# Designing an antibody against a heavy-metal-associated domain

The target, a heavy-metal-associated domain-containing protein from Pseudomonadota: MDLEVKGMHCQSCVKAIKRAIHALDDQASVDVDLAQSQVKVLASSLSAGDLQAAIEDAGFEVTSLRP

The starting antibody Fv, numbered sequentially along each chain: VH: QVQLVQSGAEVKKPGSSVKVSCKASGGTSSSPLTSWVRQAPGQGLEWMGWINIIVGKPNYAQKFQGRVIITADESSNTAYMELNSLKSEDTAVYYCAKPLFPKKSVKVEFGGRGFQIWGQGTMVTVSS VL: DIVLTQTPLSLPVSLGDQASISCRSSQSLLYSNGNTYLHWYLQKPGQSPKLLIYKVSNRFSGVPDRFSGSGSGTDFTLKISRVEAEDLGVYFCSQYGKGNRSTFGAGTKLELK

Co-folded model of the target and the binder:
């Protein structure tokens, strides 16, 4: 599952995103591409809505989602 | 059960600054996002800005841009709000507030569902 | 920023009355994901605000079922079916909007006649 996320400007943003997703599913594989503003989530049963809400609650904006 | 504990009341003179702290304790389930909201006596709530304590980069309400400095210390799980060039109209109770992280259960309550945890408030009085 | 307008600003009631509070937004609060982040808080005298209703109509944990929220787009309503003494205080609507920016309505004071 791929998400376009605005507001990610530093390595601390990567930490915050991973913490937010792992609070829902600590087995999820999370890859953050700061240059492309992309978050890829694998090996997880989380819905797109759950991921979007977790990322938004960490202070970031989700602009698109792709399964 | 996450609690937000704020620093104590302050009395300030016009033109000075105040710095209020907000420490989260009682677990790691809260969102790192901390907002600051103030309330003048007999008035409504006014959102001032937010910070993600892991990221350390604040976002401010337009009204407070240039006067407020919001910072964080991740190691102590503490956020700070500093308001400069104080005027009598800055007399207010200053609150910190946070959403909770979503739970794994199917009944997930996200922080985009509002501020679920509030600090006790810090009274700041600005008078000559 | 999004402006929230609450009416009335003061709502005198007798215990057992039905109460209704309006919140109108300067622009639609419908997000592209189908959610509306319009919330209601109750602040009792001398206390911090407490979350009451989130996302228009969802009661937060421990909130009695005499509280209900409704609305869409720009017009929202909080209803109390039978006011009890513990319900007295100031009610605020808020939106948690784009860029995680928040705004509050001016508040509605629910008070005894």
């Amino acid at each position: 599952m791929d998400l376009e996320v605005k507001g990610m400007h530093c390595q601390s943003c990567v930490k915050a995103i991973k913490r937010a997703i792992h609070a829902l599913d600590d087995q999820a594989s999370v890859d953050v591409d700061l240059a492309q503003s992309q978050v890829k989530v694998l090996a997880s049963s989380l819905s797109a809505g759950d991921l979007q809400a977790a990322i938004e609650d960490a202070g970031f904006e989700v602009t698109s989602l792709r399964p | 059960q996450v609690q937000l504990v704020q620093s104590g009341a302050e009395v300030k003179k016009p033109g000075s600054s105040v710095k209020v702290s907000c420490k989260a304790s009682g677990g790691t389930s809260s969102s790192p996002l901390t907002s600051w909201v103030r309330q003048a006596p007999g008035q409504g709530l006014e959102w001032m800005g937010w910070i993600n304590i892991i990221v350390g980069k604040p976002n401010y309400a337009q009204k407070f841009q240039g006067r407020v400095i919001i910072t964080a210390d991740e190691s102590s799980n503490t956020a700070y709000m500093e308001l400069n060039s104080l005027k009598s109209e800055d007399t207010a109770v200053y609150y910190c507030a946070k959403p909770l992280f979503p739970k794994k259960s199917v009944k997930v309550e996200f922080g985009g569902r509002g501020f679920q945890i509030w600090g006790q408030g810090t009274m700041v009085t600005v008078s000559s | 920023d999004i402006v929230l307008t609450q009416t009335p600003l003061s709502l005198p009631v007798s215990l057992g009355d039905q109460a209704s509070i309006s919140c109108r937004s300067s622009q639609s609060l419908l997000y592209s994901n189908g959610n509306t982040y319009l919330h209601w808080y109750l602040q009792k005298p001398g206390q911090s605000p407490k979350l009451l209703i989130y996302k228009v109509s969802n009661r937060f944990s421990g909130v009695p079922d005499r509280f209900s929220g409704s609305g869409s787009g720009t017009d929202f309503t909080l209803k109390i079916s039978r006011v009890e003494a513990e319900d007295l205080g100031v009610y605020f609507c808020s939106q948690y909007g784009k860029g995680n920016r928040s705004t509050f309505g001016a508040g509605t004071k629910l008070e005894l006649k």

Every structure and binding outcome here is a computed prediction, not a measurement.

## CDR-H1 and its neighbours

Q: VH S31 hydrogen-bonds to the backbone of target D57, and VL Y37 grazes target E56. What does VH S31Y + VL Y37N do?

A: It underperforms the starting design, our first incumbent, in silico. No reliable pose emerges. Tyrosine may be too bulky for the serine's place, but either change could be responsible.

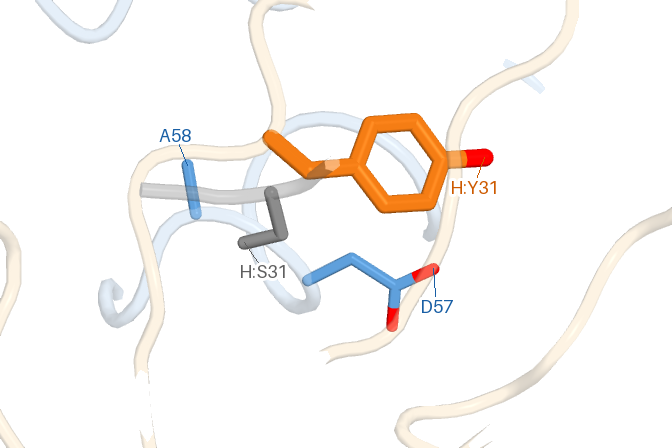
VH S31Y near target D57 and A58, with the old side chain gray, the new one orange and target residues blue. In every panel, a dashed line is a polar contact in that particular model; only those that persist from model to model count as bonds in the text.

Q: The backbone of VH T28 hydrogen-bonds to target R19, and VH V55 rests against target C13. How does VH T28I + V55L fare?

A: It comes out behind in the prediction. The pose shifts, and VH L55 spreads across target S12, C13, A16 and F60, while VH I28 only brushes target A23. The extra packing may not repay the lost hydrogen bond.

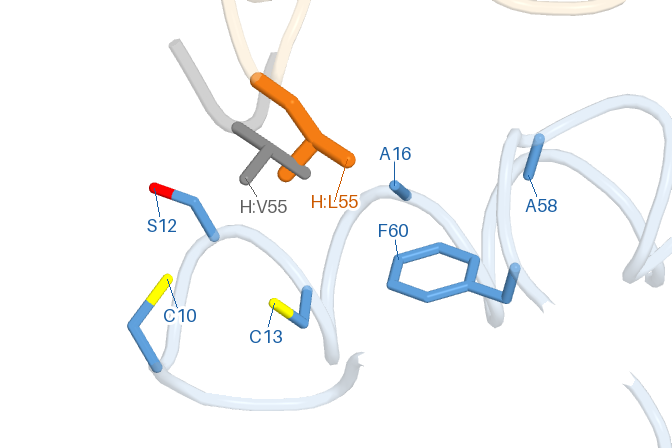
VH V55L with target C10, S12, C13, A16, A58 and F60.

Q: VH L33 lightly touches target D57, A58 and G59, and VH G111 grazes target D57. What follows from VH L33N + G111P?

A: The pair is predicted to improve binding and becomes the incumbent. In a shifted pose, VH N33 hydrogen-bonds to the target's D57 backbone and VH P111 packs against target D50. A new polar anchor and a stiffer CDR-H3 could both contribute.

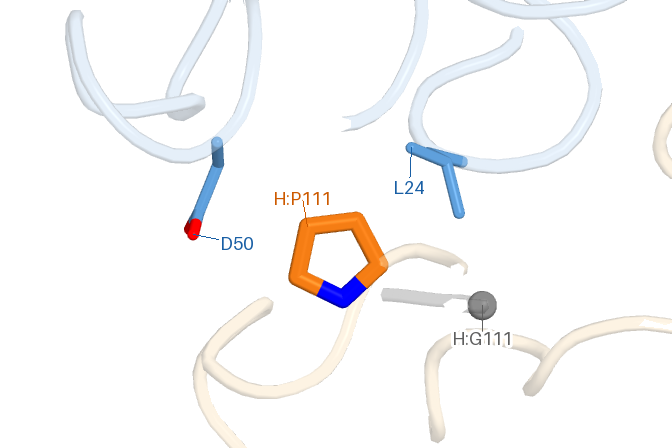
VH G111P with target L24 and D50, the old binder overlaid on the new pose.

## The loops facing the target's helices

Q: VH F110 now lacks a stable contact, while VL Y31 packs against and hydrogen-bonds to target E56. What about VH F110Y + VL Y31H?

A: This mutant underperforms in silico. VH Y110 meets target A53 and A54 and hydrogen-bonds to D57, but VL H31 hardly reaches target E56, and VH P111 leaves target D50. The losses may outweigh the gains.

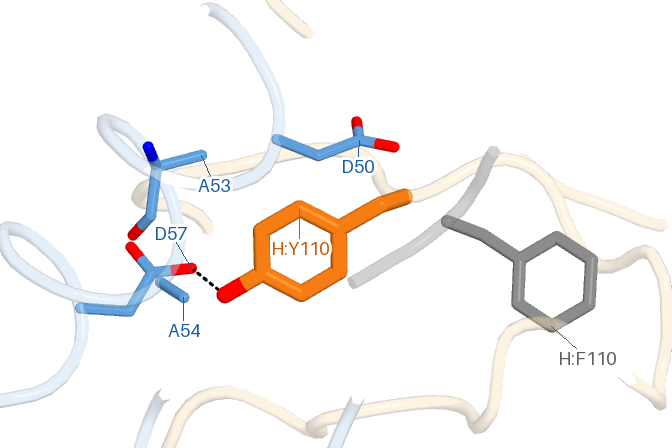
VH F110Y with target D50, A53, A54 and D57.

Q: VH S30 makes a backbone hydrogen bond to target R19, and VH K104 has no persistent partner. How does VH S30D + K104D do?

A: It falls far behind in the prediction, with no dependable pose. Although aspartate might seem to suit target R19, two added acids could be repelled by a surface that also carries D25, D26 and D57.

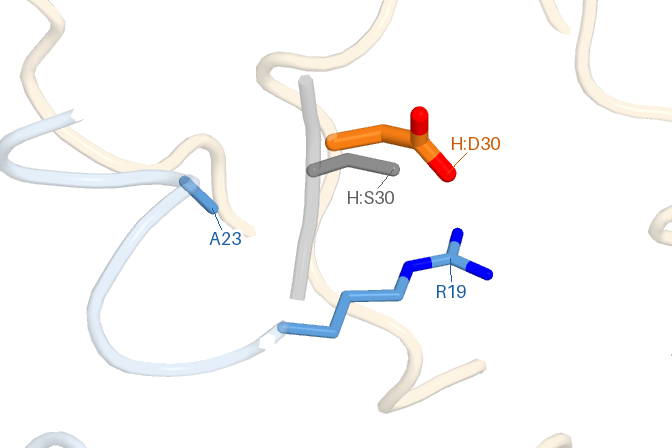
VH S30D with target R19 and A23, the mutant overlaid on the earlier design's pose.

Q: VH I53 skims target R19, and VH P111 lies against target D50. What is the effect of VH I53R + P111G?

A: It is predicted to be severely damaging, and the pose is uncertain. Placing arginine near target R19 risks repulsion, while restoring glycine probably loosens CDR-H3. The two effects cannot be separated.

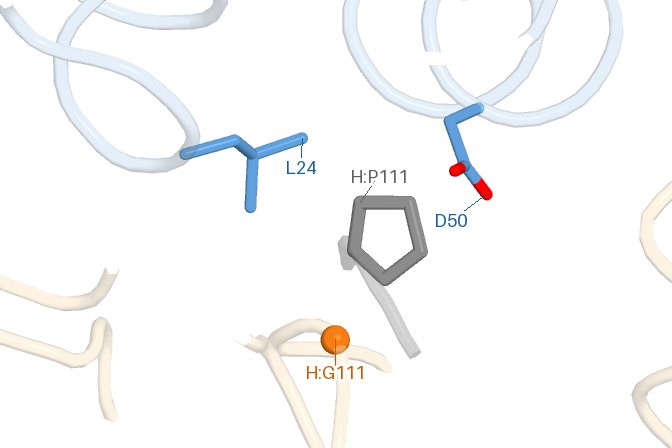
VH P111G with target L24 and D50.

## CDR-H2 and its partners

Q: VH V55 sits loosely by target S12, C13, A16 and F60, and VH P102 by target A23 and L24. What comes of VH V55Y + P102V?

A: The prediction puts it behind the incumbent. VH Y55 packs against target C13, but VH V102 holds no lasting contact. VH F110 gains packing as VH P111 loses it, suggesting that removing a proline rearranges CDR-H3.

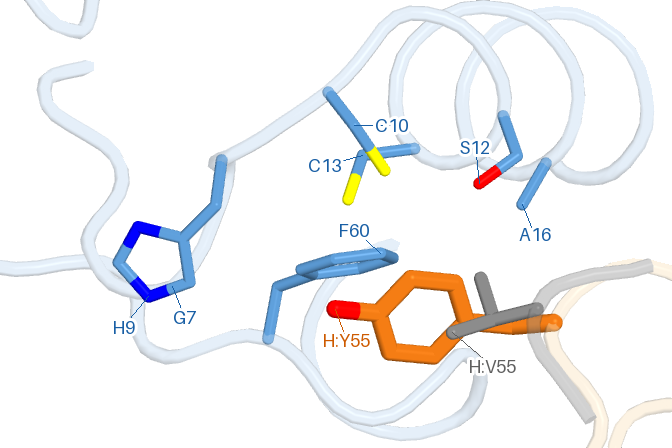
VH V55Y with target G7, H9, C10, S12, C13, A16 and F60.

Q: VH I54 covers target S12, K15, A16 and R19, and VH V108 contacts target L46. How does VH I54L + V108I compare?

A: It underperforms by a wide margin in silico. The pose moves, leaving VH L54 on target S12 and C13 and VH I108 without a steady partner. VH S30 and P32 both lose target R19. Isoleucine's particular shape may help position the antibody on this helix.

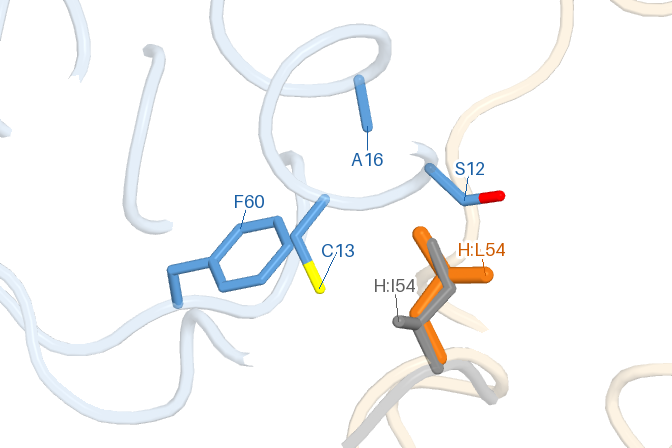
VH I54L with target S12, C13, A16 and F60, the old binder overlaid on the new pose.

Q: With VH I54 on that same patch and VL Y31 bonded to target E56, what does VH I54V + VL Y31F do?

A: It is predicted to impair binding. The shorter VH V54 keeps target S12, K15 and A16 but misses R19. VL F31, lacking the hydroxyl, lets go of target E56, and neighbouring VL S32 and N33 lose hydrogen bonds. Either loss could matter.

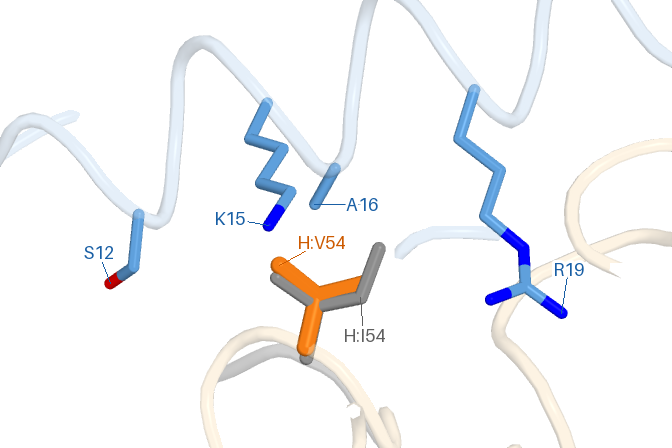
VH I54V with target S12, K15, A16 and R19.

Q: VH N33 hydrogen-bonds to the target's D57 backbone, and VH V55 only skirts target S12, C13, A16 and F60. What about VH N33S + V55T?

A: This mutant comes out ahead in the prediction and takes over as incumbent. VH S33 and S31 both hydrogen-bond to target D57, VH S30 adds a bond to target R19, and VH T55 settles against target S12. VH P111 loses target D50. Small hydroxyl groups seem to suit these polar partners, though neither change is tested alone.

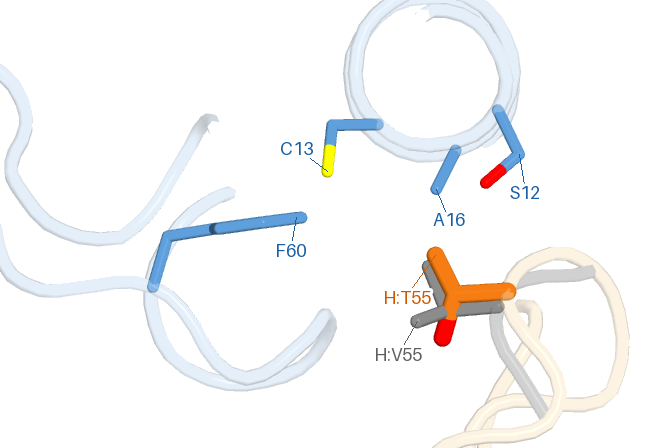
VH V55T with target S12, C13, A16 and F60.

## CDR-H3 and the surrounding loops

Q: VH F110 now packs against target L24, D50 and A53, and VL Y37 grazes target A53. How does VH F110G + VL Y37L fare?

A: It is predicted to impair binding sharply, and no trustworthy pose is found. Glycine removes the entire ring, probably leaving a gap at the interface, though the VL change may share the blame.

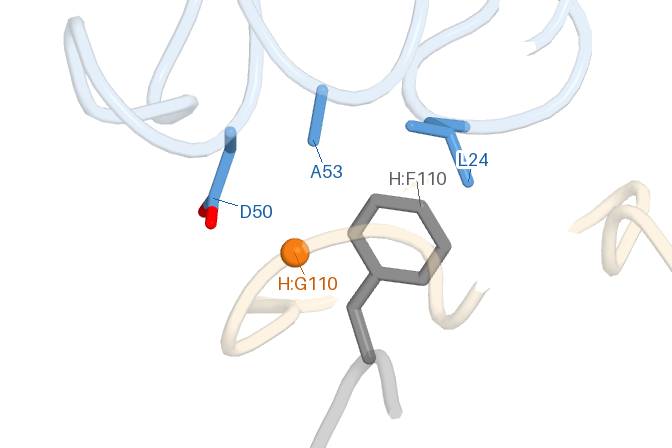
VH F110G with target L24, D50 and A53.

Q: VH R113 and VL Y31 both lie against target E56, the arginine forming a salt bridge. What happens with VH R113K + VL Y31H?

A: The pair is predicted to be tolerated, scoring about level, and the incumbent stays. VH K113 preserves the packing and salt bridge, so either positive side chain appears to serve. VL H31 scarcely touches target E56, but a new bond to it from VL N33 may compensate.

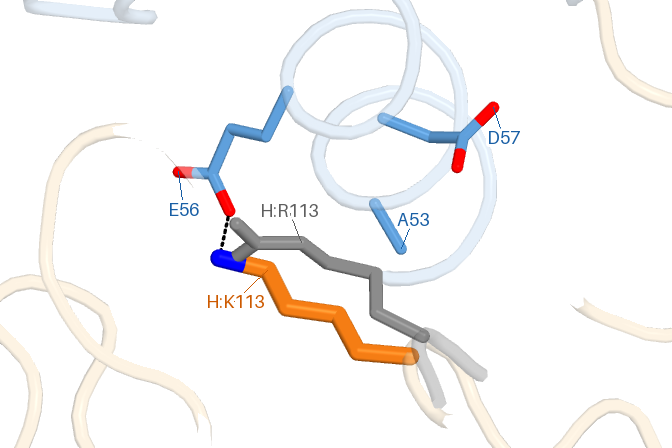
VH R113K with target A53, E56 and D57.

Q: VH S30 hydrogen-bonds to target R19 through backbone and side chain, and VH F110 spans target L24, D50 and A53. What does VH S30M + F110L bring?

A: It comes out behind in the prediction. VH M30 merely brushes target R19 and A23, and VH L110 only grazes target L24. These greasy replacements apparently supply neither serine's bonding nor the ring's reach.

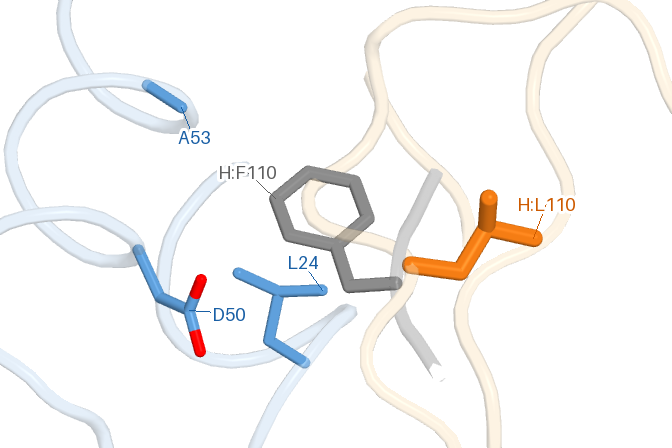
VH F110L with target L24, D50 and A53.

Q: VH S30 bonds to target R19, and VH F101 nestles among target A20, A23, L24, A54 and D57. How does VH S30W + F101W do?

A: It is predicted to be highly damaging. VH W30 packs against target R19 without the hydrogen bonds. VH W101 gains target A53 and a bond to D57 but gives up A20 and A23. The larger rings may fit poorly despite their new contacts.

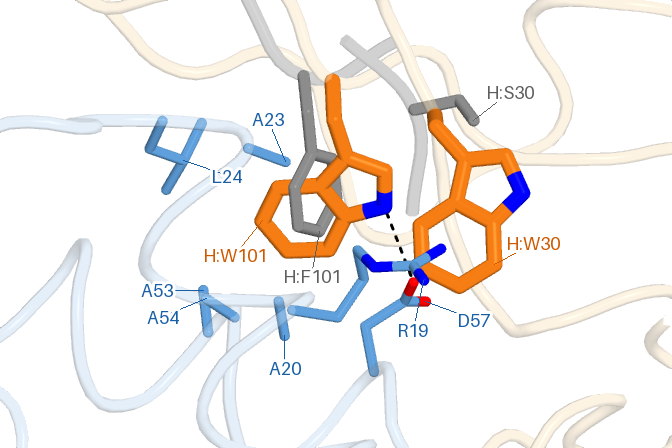
VH F101W and S30W with target R19, A20, A23, L24, A53, A54 and D57.

Q: VH F110 rests on target L24, D50 and A53, with VL Y37 just reaching A53. What results from VH F110V + VL Y37M?

A: It underperforms heavily in silico. VH V110 keeps target L24 and A53 but not D50, and VL M37 skims target E56. VH S30, F101 and K103 each lose a contact. These scattered losses do not clearly explain so large a drop.

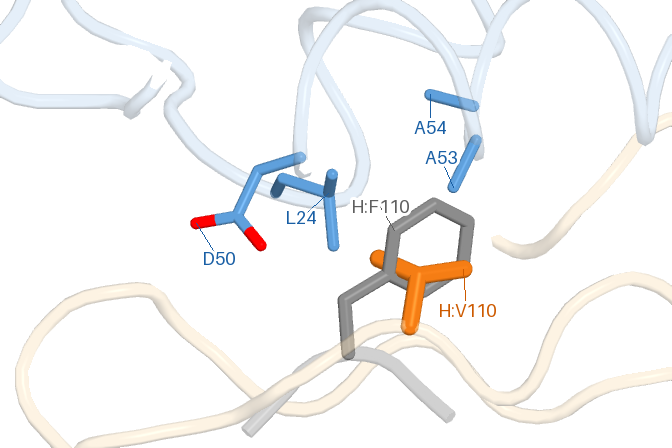
VH F110V with target L24, D50, A53 and A54, the old binder overlaid on the new pose.

## What this target wants

The best design carries VH L33S + V55T + G111P. It comes out far ahead of the start in the prediction, with a moderately confident interface.

Its sequence: VH: QVQLVQSGAEVKKPGSSVKVSCKASGGTSSSPSTSWVRQAPGQGLEWMGWINIITGKPNYAQKFQGRVIITADESSNTAYMELNSLKSEDTAVYYCAKPLFPKKSVKVEFPGRGFQIWGQGTMVTVSS VL: DIVLTQTPLSLPVSLGDQASISCRSSQSLLYSNGNTYLHWYLQKPGQSPKLLIYKVSNRFSGVPDRFSGSGSGTDFTLKISRVEAEDLGVYFCSQYGKGNRSTFGAGTKLELK

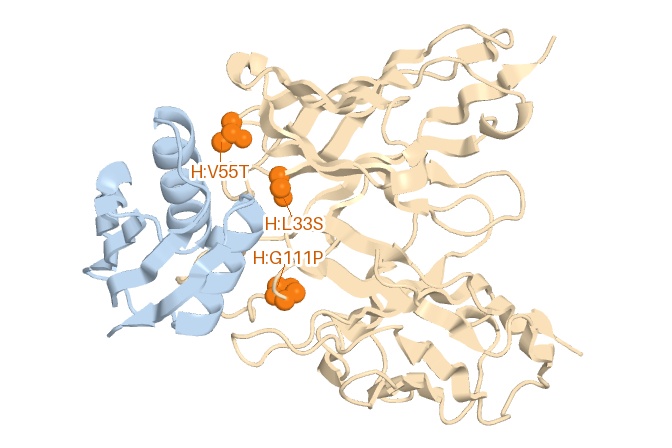
The final complex, target pale blue and binder pale orange, with side chains that differ from the start as orange spheres.

The predictions favor small hydrogen-bonding residues in CDR-H1: VH S30 for target R19, and VH S31 and S33 for target D57. They favor phenylalanine at VH 101 and 110 over the patch around target L24, with proline at VH 111. In CDR-H2, they favor VH I54 along target K15, A16 and R19, beside a compact VH T55.

Complementary charges surround this packing: arginine or lysine at VH 113 for target E56, VH K103 for target D26, and VH E74 for target K15. The last two were never varied.

The predictions argue against bulk at VH 30, 31 and 55, added acids at VH 30 and 104, and replacing VH I54, F101, F110 or VL Y37. Because all changes came in pairs, these single-position preferences remain inferences.